# Design review: an antibody Fv against Synechocystis ssr2439

The binder covers a mostly helical face of ssr2439, an uncharacterized protein from Synechocystis sp. Alanines, larger hydrophobic side chains and polar amides make up the middle of this surface, with charged residues around its rim and a strand and a loop alongside.

Target sequence: MQAQTFSHLHSQSSQRTTEVTLYLTIPESYRQEPIVTQLVSRYQLQVNILAATLGTNGGQGQFKLTLIGHAQAINNALAYLEQLQVTIVLDQESDGW

Starting design: VH: QVQLVQSGAEVKKPGSSVKVSCKASGGTFSFFFINWVRQAPGQGLEWMGGIIIRLNNTNYAQKFQGRVTITADKSTSTAYMELSSLRSEDTAVYYCARGIVDPEASGATMDVWGQGTTVTVSS VL: QSVLTQPPSASGTPGQRVTISCSGSSSNIGDDSVNWYQQLPGTAPKLLIYDNNERPSGVPDRFSGSKSGTSASLAISGLQSEDEADYYCAAWDDGDDSTVFGGGIKLTVL

Folding the sequences together gives this model.
Amino acid sequence: MQAQTFSHLHSQSSQRTTEVTLYLTIPESYRQEPIVTQLVSRYQLQVNILAATLGTNGGQGQFKLTLIGHAQAINNALAYLEQLQVTIVLDQESDGW
Amino acid sequence: QVQLVQSGAEVKKPGSSVKVSCKASGGTFSFFFINWVRQAPGQGLEWMGGIIIRLNNTNYAQKFQGRVTITADKSTSTAYMELSSLRSEDTAVYYCARGIVDPEASGATMDVWGQGTTVTVSS
Amino acid sequence: QSVLTQPPSASGTPGQRVTISCSGSSSNIGDDSVNWYQQLPGTAPKLLIYDNNERPSGVPDRFSGSKSGTSASLAISGLQSEDEADYYCAAWDDGDDSTVFGGGIKLTVL
Repeated sequence: MQAQTFSHLHSQSSQRTTEVTLYLTIPESYRQEPIVTQLVSRYQLQVNILAATLGTNGGQGQFKLTLIGHAQAINNALAYLEQLQVTIVLDQESDGW
Repeated sequence: QVQLVQSGAEVKKPGSSVKVSCKASGGTFSFFFINWVRQAPGQGLEWMGGIIIRLNNTNYAQKFQGRVTITADKSTSTAYMELSSLRSEDTAVYYCARGIVDPEASGATMDVWGQGTTVTVSS
Repeated sequence: QSVLTQPPSASGTPGQRVTISCSGSSSNIGDDSVNWYQQLPGTAPKLLIYDNNERPSGVPDRFSGSKSGTSASLAISGLQSEDEADYYCAAWDDGDDSTVFGGGIKLTVL
């Protein structure tokens, strides 16, 4: 699955990528969905999971992630997560700085 | 039902600057990718740059690097494009356009366009 | 001097099928989706085809797109007088980190 996407990233030396660190709160209704892995497969992102807490606050999952990829792909991924009612808080690029 | 409404026509002298506004209605502005595309009289479309508002990520075409500044104001749902050091060759219609926010889309796809802003640079 | 190459004009008669070409490179059409825009005289461009072959709501199914290698085509079947317009292909270019357009093709309906 990721080998073809990864190959494209490696073969294009001038391709611009960006890195976004964020916090997700995933509703209980989506806990059994492969949301984090879908970010990789749907949007050609690399995802680092920095922290995760599952099932401890009313059945919600909480993740601290770093997304790496094209800025447009990251934006599309965030829009997808919002459609699923996932709460998103950006760490480094939030307007709250 | 997203709409983009641009500011009115401008007449400018060489060496000055112009700032065109693009006000969005409908949708969630913070997720928009707002592009700026210009078209000189009788010529084709030319991408100038864009902003991914949620990420505050700007990208400028190499040709305009150093002369163009693209910004957004979330509180008024308005994007701006400012072009400095104007020359007669900058006479064109300037469009803002929203990139599609679609999980299945790749690349920048511009599904909603503003009406255009005519900028005339004459000495 | 457009990054994507289109012929400057094409023509057809009502009812015919017309194919409009667009040629690029591995850094744009080869690796990224192609979009097509229709521009009627005096108006803003309108998205006609996205993601190589997808139609937005409201675009008739007589418009179709395809991509092969570093080239793309827009086909218009059942040509109508209202199809007389300029047509632009566009794609993201990974090398230039930008959207690139074709030079546009003026379609005349005879």

Every structure and binding outcome here is computed, and none comes from measurement. Numbering runs sequentially along each chain, without an antibody scheme. Binder residues are labelled VH or VL, and all others belong to the target.

At the start, VH Phe31, Phe33, Ile52, Leu55 and Val101 lie along the helical stretch from Ala71 to Glu82, and VH Pro103 rests against Tyr43 and Tyr80. Salt bridges join VH Arg54 to Glu82, VH Glu104 to Arg42 and VL Asp97 to Arg16. Each variant is made from, and compared with, the parent sequence, meaning the best design up to that point.

## VH F31I/N59V and VL D31Q

With VH F31I/N59V and VL D31Q, the complex is predicted to form about as readily as before. VH Ile31 keeps the backbone hydrogen bond to Asn75 but loses the ring's packing against Leu78, Ala79 and Glu82. VH Val59 trades a hydrogen bond to Arg16 for contact with Ala71, and VL Gln31 has no steady partner. The pose shifts, and added packing by VH Phe33 may offset the losses. The parent sequence stays.

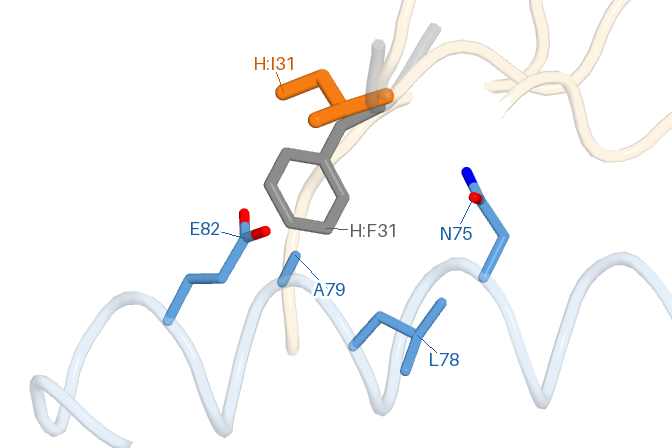
VH F31I near Asn75, Leu78, Ala79 and Glu82, with the old side chain gray, the new one orange and target residues blue. In every panel, a dashed line is a polar contact in that particular model; the discussion ignores those that don't recur across predictions.

## VL G95H

The VL G95H variant is predicted to bind about as tightly as the parent sequence. Where glycine only grazes Ser14, this CDR-L3 histidine lies against Ser13 and forms a backbone hydrogen bond to it. The added contact brings no clear benefit, and the mutation is not kept.

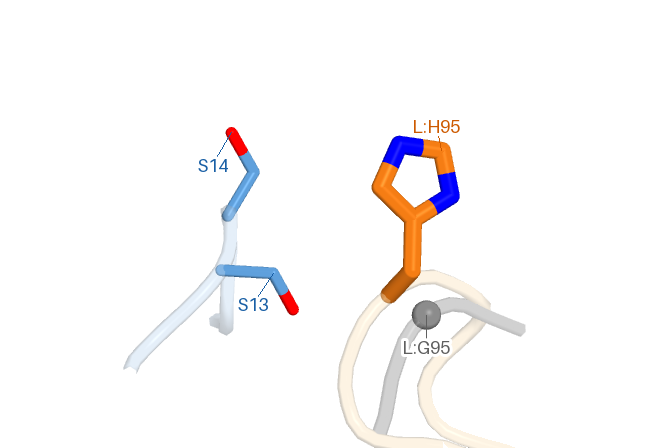
VL G95H beside target Ser13 and Ser14.

## VH L55I/N57T and VL G95S

VH L55I/N57T with VL G95S makes for a worse predicted binder and is dropped. In the parent sequence, VH Leu55 of CDR-H2 sits against Ala71 and Ile74, while VH Asn57 and VL Gly95 hardly reach the target. The variant cannot be placed reliably, so contacts do not show which mutation is responsible.

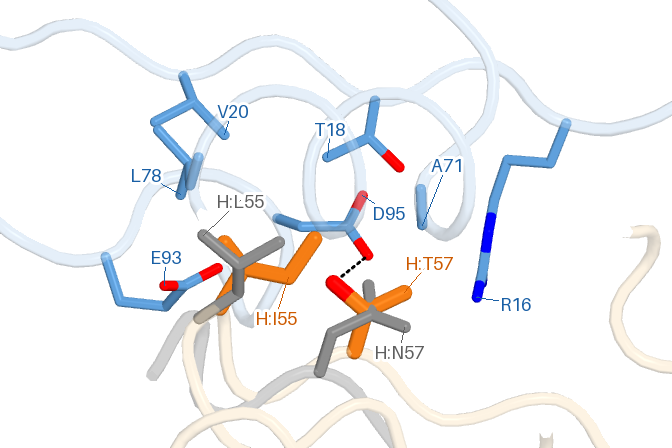
VH L55I/N57T with target residues including Arg16, Thr18, Val20, Ala71 and Leu78.

## VH N59W

Upon VH N59W, the modelled complex forms about as readily. The indole replaces asparagine's hydrogen bond to Arg16 with packing against His10, Ser14, Gln15 and Ala71, along with new hydrogen bonds. However, the pose moves and VL Asp97 loses its salt bridge to Arg16, which may cancel the gain. VH Asn59 remains.

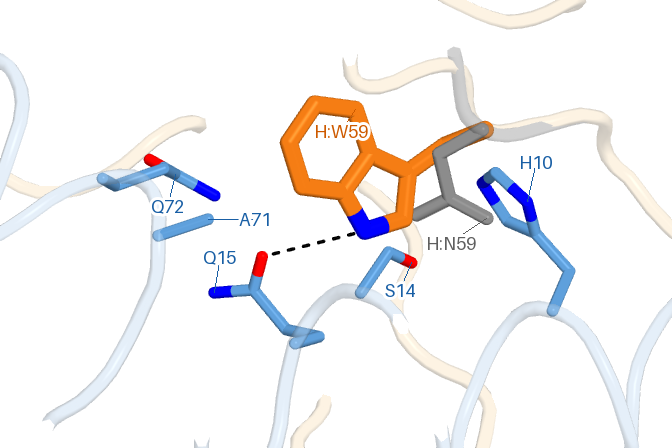
VH N59W near target His10, Ser14, Gln15 and Ala71, with the old binder laid onto the new pose.

## VH N57Q/P103F/E104D

The VH N57Q/P103F/E104D variant is predicted to bind far less tightly than the parent sequence and is set aside. It has no dependable pose. In CDR-H3, phenylalanine may crowd proline's site at Tyr43 and Tyr80, and the shorter aspartate may struggle to reach Arg42, but neither effect is separated from the other or from VH N57Q.

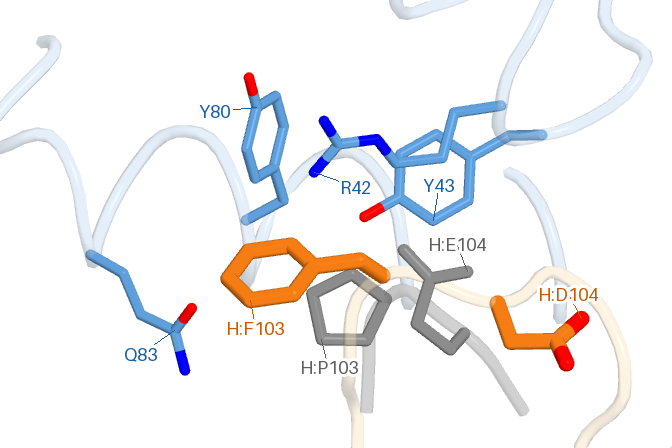
VH P103F/E104D with target Arg42, Tyr43, Tyr80 and Gln83.

## VH P103V

VH P103V makes for an essentially unchanged binder in the prediction. Valine, also compact and nonpolar, keeps the contact with Tyr80 and meets Arg42 in place of Tyr43. As the pose adjusts, VL Asp32 and VL Trp92 reach His8, while the salt bridge from VL Asp97 to Arg16 breaks. The proline is retained.

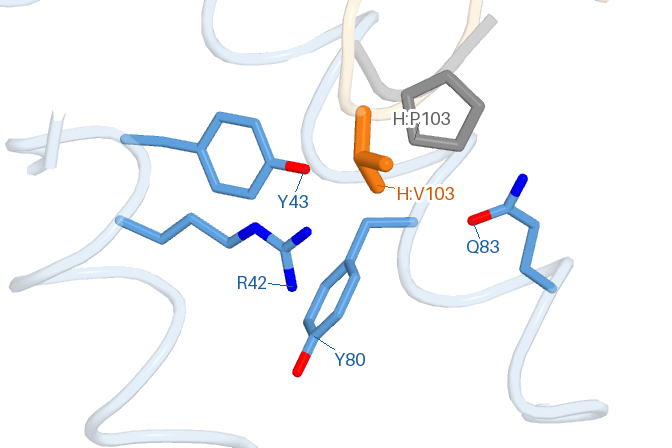
VH P103V among target Arg42, Tyr43, Tyr80 and Gln83.

## VH F31R/P103I and VL D94E

With VH F31R/P103I and VL D94E, the complex is expected to form about as readily. In a shifted pose, VH Arg31 exchanges phenylalanine's packing and backbone hydrogen bond for a salt bridge to Glu82. VH Ile103 touches Ala79 and Tyr80 but leaves Tyr43, and VL Glu94 stays peripheral. The exchanges appear to balance, and the parent sequence stands.

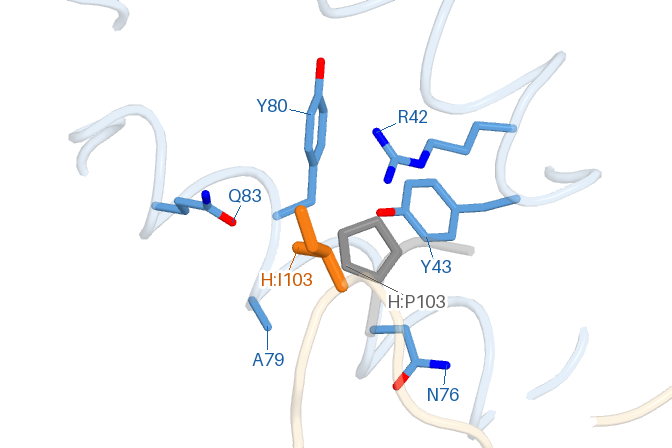
VH P103I with target residues including Tyr43, Ala79 and Tyr80.

## VH P103N

The VH P103N variant is computed to bind about as tightly as the parent sequence. The amide hydrogen bonds to Arg42 and Tyr43 instead of packing against the tyrosines, and CDR-H3 picks up Gln72, Ala73 and Asn76 as the pose shifts. This site seems to accept a small polar residue without preferring it, and the mutation is not carried forward.

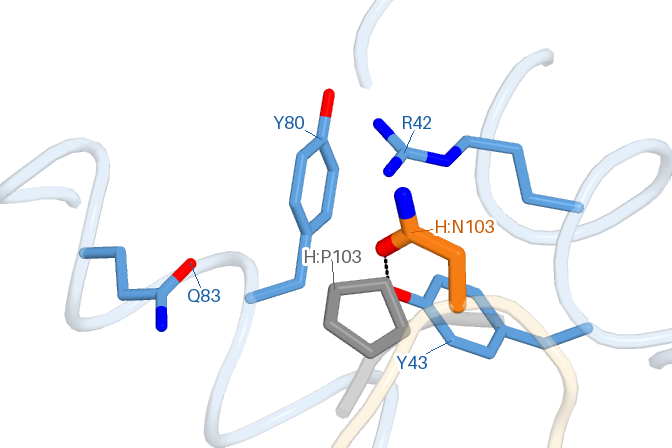
VH P103N beside target Arg42, Tyr43, Tyr80 and Gln83.

## VH R54N

Against the target, VH R54N makes for a worse predicted binder. VH Arg54 forms a salt bridge with Glu82 and hydrogen bonds to the backbone of Ile88, whereas the variant settles into no reliable pose. Asparagine is shorter and neutral, so this single mutation suggests that the position needs arginine's reach, its charge or both. The arginine stays.

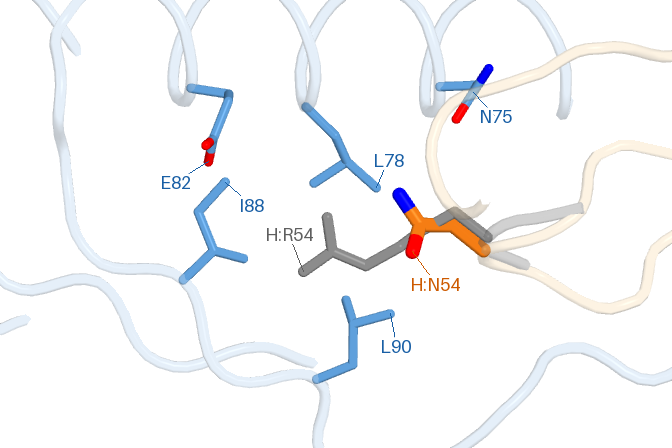
VH R54N with target Asn75, Leu78, Glu82, Ile88 and Leu90.

## VH F31R and VL G95D/D97E

Upon VH F31R with VL G95D/D97E, the complex is predicted to form more readily, and this variant becomes the parent sequence. VH Arg31 gives up aromatic packing to pair with Glu82. VL Glu97 still lies against Arg16 but hydrogen bonds to its backbone in place of aspartate's salt bridge, and VL Asp95 makes no lasting contact. Elsewhere, VH Arg54 gains packing against Leu78.

Positive charge near Glu82 and negative charge near Arg16 plausibly complement the surface. No single mutation can take the credit, particularly as VH F31R gives no gain alongside VH P103I and VL D94E.

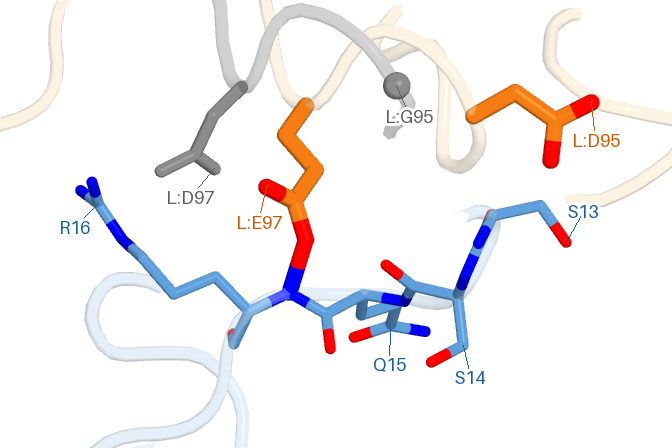
VL G95D/D97E beside target Ser13, Ser14, Gln15 and Arg16.

## VH D102L and VL D95N/E97S

The variant carrying VH D102L and VL D95N/E97S is predicted to bind less tightly than the parent sequence and is dropped. VL Ser97 loses glutamate's hold on Arg16, and the hydrogen bonds from VH Asn59 to Arg16 and VH Ala105 to Asn76 disappear. VH Leu102, like the aspartate, only skims Asn76 and Ala79. New hydrogen bonds from VL Asn95 to the target's N-terminal stretch apparently do not compensate.

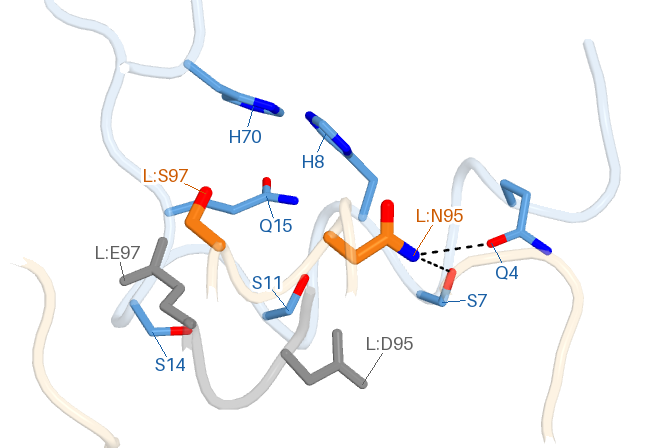
VL D95N/E97S with target residues including Gln4, Ser7, Ser11, Gln15 and His70.

## VH V101N and VL D31S

VH V101N with VL D31S makes for a better predicted binder, and both mutations enter the parent sequence. Valine's packing against Asn75 gives way to glancing contacts from VH Asn101, while VH Arg54 gains hydrogen bonds to Asn75. VL position 31 has no steady contact before or after. A polar residue may suit the surroundings of Asn75 better, but the mutated residues' own contacts do not explain the gain.

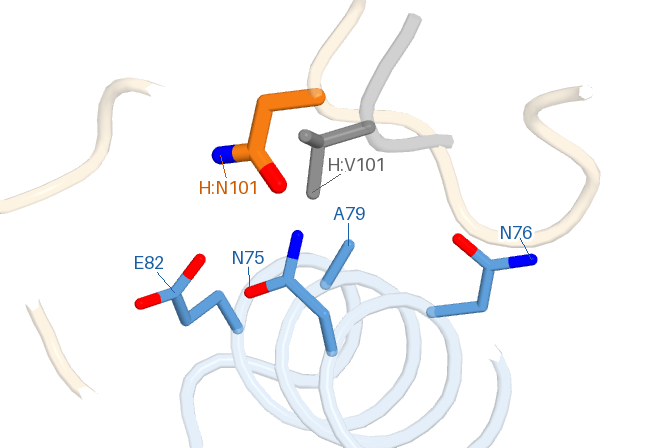
VH V101N near target Asn75, Asn76, Ala79 and Glu82.

## VH L55I

Upon VH L55I, the modelled complex forms about as readily. Isoleucine preserves leucine's hydrophobic contacts with Val20 and Ile74 and adds Ala71. VH Arg54 loses its hydrogen bonds to Asn75 but meets Ile88, and VH Lys74 pairs with Glu93. The patch appears to accommodate either isomer, and leucine is kept.

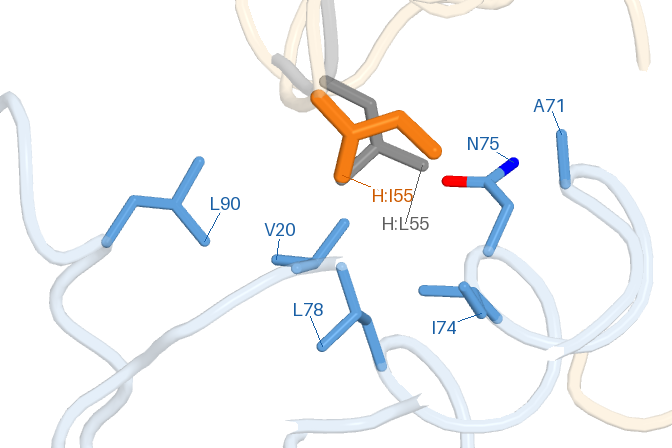
VH L55I with target residues including Val20, Ala71 and Ile74.

## VH G107L and VL E97K

The variant with VH G107L and VL E97K is expected to bind far less tightly than the parent sequence and is discarded. No trustworthy pose emerges. VL Glu97 forms a salt bridge with Arg16 in the parent sequence, so lysine probably introduces repulsion. Leucine could also disturb CDR-H3 where VH Gly107 passes close to Gln72.

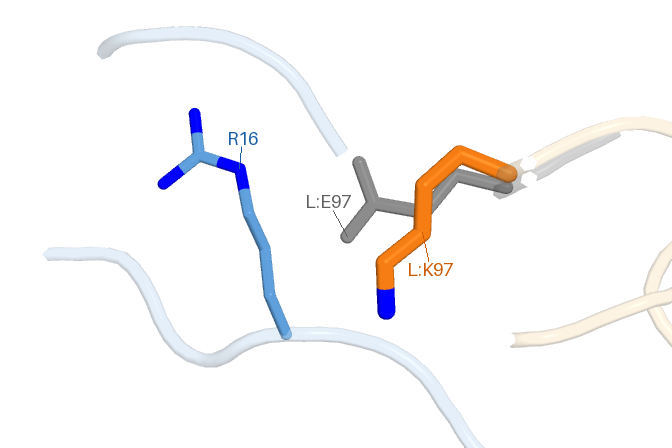
VL E97K beside target Arg16, with the old binder laid onto the new pose.

## VH R54H/P103W/A105N

VH R54H/P103W/A105N makes for a far worse predicted binder, with no credible placement, and is not kept. In the parent sequence, VH Arg54 engages Asn75, Leu78 and Glu82, VH Pro103 fits against Ala79, Tyr80 and Gln83, and the backbone of VH Ala105 bonds to Asn76. A lost salt bridge and an oversized tryptophan are plausible causes, though neither is isolated.

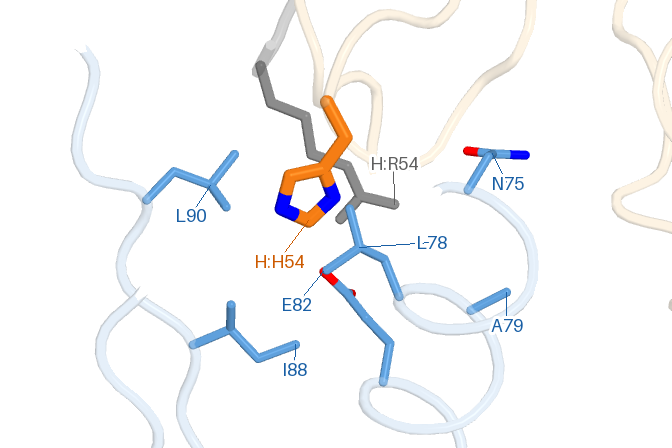
VH R54H with target residues including Asn75, Leu78 and Glu82.

## VH R31K/L55F/N56E

Upon VH R31K/L55F/N56E, the complex is predicted to form far less readily, so the parent sequence stays. VH Lys31 preserves the salt bridge to Glu82, and VH position 56 remains without a stable partner. VH Phe55 keeps Val20 but leaves Ile74 for Leu78 and Leu90. The pose shifts, and VH Ile52 and VH Arg54 lose interactions with Asn75. The larger ring may displace CDR-H2, although the added negative charge or the lysine could also contribute.

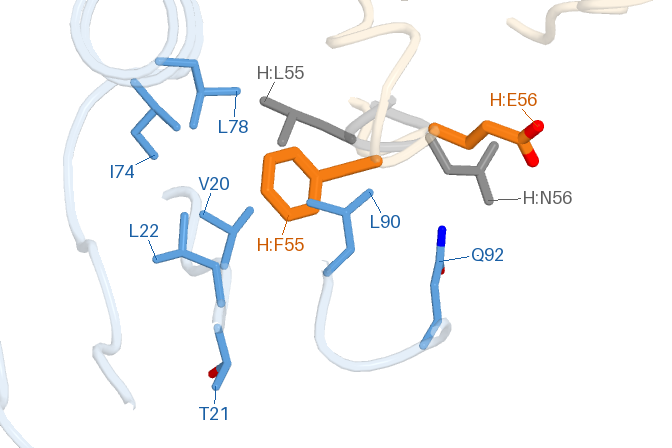
VH L55F/N56E with target residues including Val20, Ile74, Leu78 and Leu90.

## VH L55I/P103V and VL D95S

The variant combining VH L55I/P103V and VL D95S is computed to bind less tightly than the parent sequence and is set aside. VH Ile55 packs as it does alone, where it is tolerated despite the same loss of hydrogen bonds between VH Arg54 and Asn75. VH Val103 keeps Tyr43, Ala79 and Tyr80 but loses Gln83, and VL Ser95 removes a charge at the fringe of the interface. Either of these, or the combination, may explain the decline.

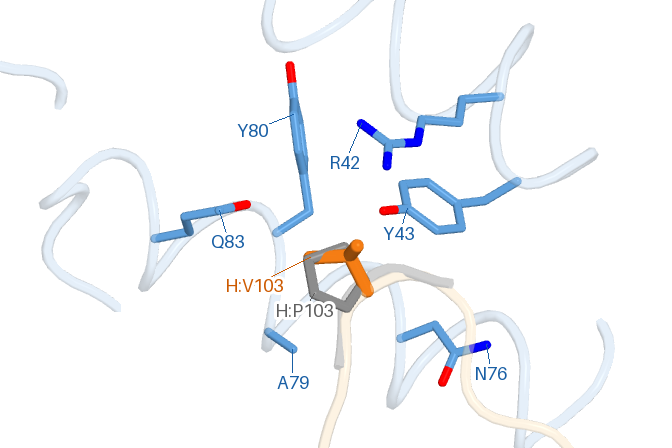
VH P103V with target residues including Tyr43, Ala79, Tyr80 and Gln83.

## VH P103V and VL E97D

VH P103V with VL E97D makes for a worse predicted binder, and neither mutation is kept. VL Asp97 preserves the packing and salt bridge with Arg16, while VH Val103 again loses Gln83. Valine is neutral in the starting design, where Gln83 is not among proline's contacts, so any cost may depend on the background. An effect of the shorter acid cannot be excluded.

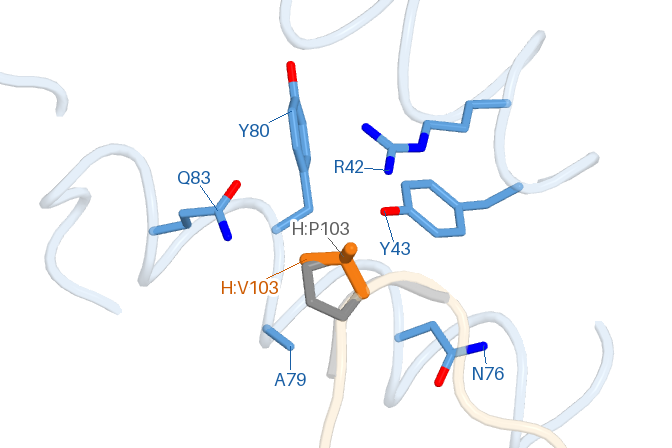
VH P103V near target Arg42, Tyr43, Asn76, Ala79, Tyr80 and Gln83.

## VL W92L

Upon VL W92L, the complex is predicted to form slightly more readily, and the mutation is carried forward. Neither side chain at this CDR-L3 position touches the target consistently, so the effect is probably indirect. The smaller residue may let nearby loops settle differently: VH Asn57 leaves Ala71 and hydrogen bonds to Arg16 and Thr18, VH Asn59 leans against Arg16, and VH Arg54 releases Asn75.

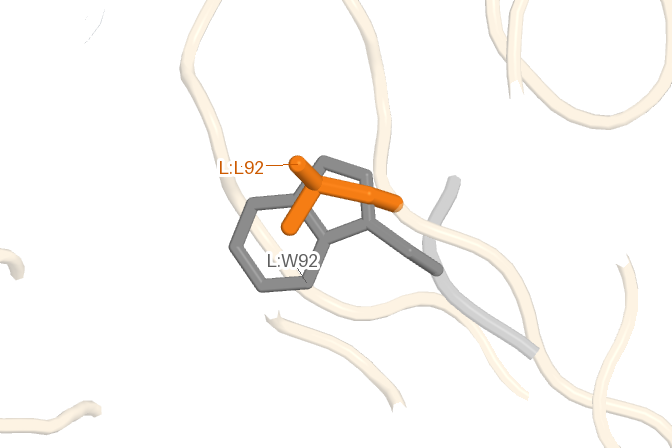
VL W92L, with no target residue close enough to be drawn.

## The resulting design: VH F31R/V101N and VL D31S/W92L/G95D/D97E

The best design overall: VH: QVQLVQSGAEVKKPGSSVKVSCKASGGTFSRFFINWVRQAPGQGLEWMGGIIIRLNNTNYAQKFQGRVTITADKSTSTAYMELSSLRSEDTAVYYCARGINDPEASGATMDVWGQGTTVTVSS VL: QSVLTQPPSASGTPGQRVTISCSGSSSNIGSDSVNWYQQLPGTAPKLLIYDNNERPSGVPDRFSGSKSGTSASLAISGLQSEDEADYYCAALDDDDESTVFGGGIKLTVL

This design is predicted to bind far better than the starting one, and its interface is modelled with confidence.

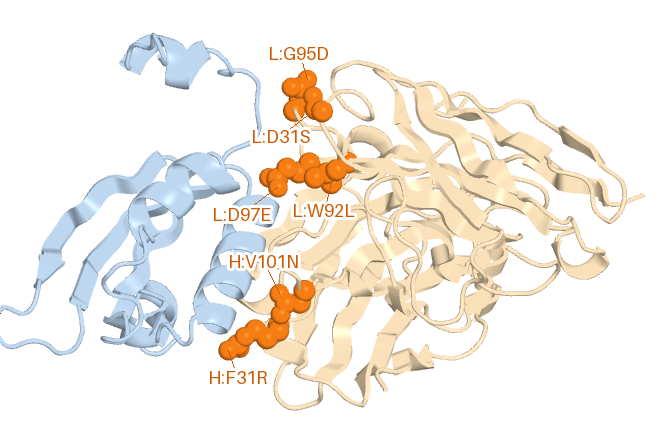
The whole final complex, with the target pale blue, the binder pale orange and side chains that differ from the start as orange spheres.

## What this target wants from a binder

The predictions favor a nonpolar center flanked by complementary charges. VH Phe33 and VH Ile52, neither varied here, together cover Ala71, Gln72 and Asn75. VH position 55 suits leucine or isoleucine against Val20 and Ile74. At VH position 103, proline fits against Ala79, Tyr80 and Gln83, and although valine and asparagine are tolerated in the starting design, no variant replacing it comes out ahead.

Around the rim, Glu82 is best met by arginine at VH position 54, the preference most directly supported by a single mutation, with VH Arg31 alongside. VH Glu104 pairs with Arg42. Arg16 favors an acid at VL position 97, glutamate in the best design, supported by VH Asn57, VH Asn59 and the backbone of VL Asp95. Residues with little direct contact also matter: VH Asn101 and VL Ser31 are favored as a pair, and VL Leu92 slightly.

The predictions argue against shortening VH Arg54. On the evidence of combined mutations, they also disfavor a neutral or positive residue at VL position 97 and aromatic bulk at VH positions 55 and 103. Extra contacts with the target's N-terminal stretch ahead of Arg16 bring no predicted gain in themselves.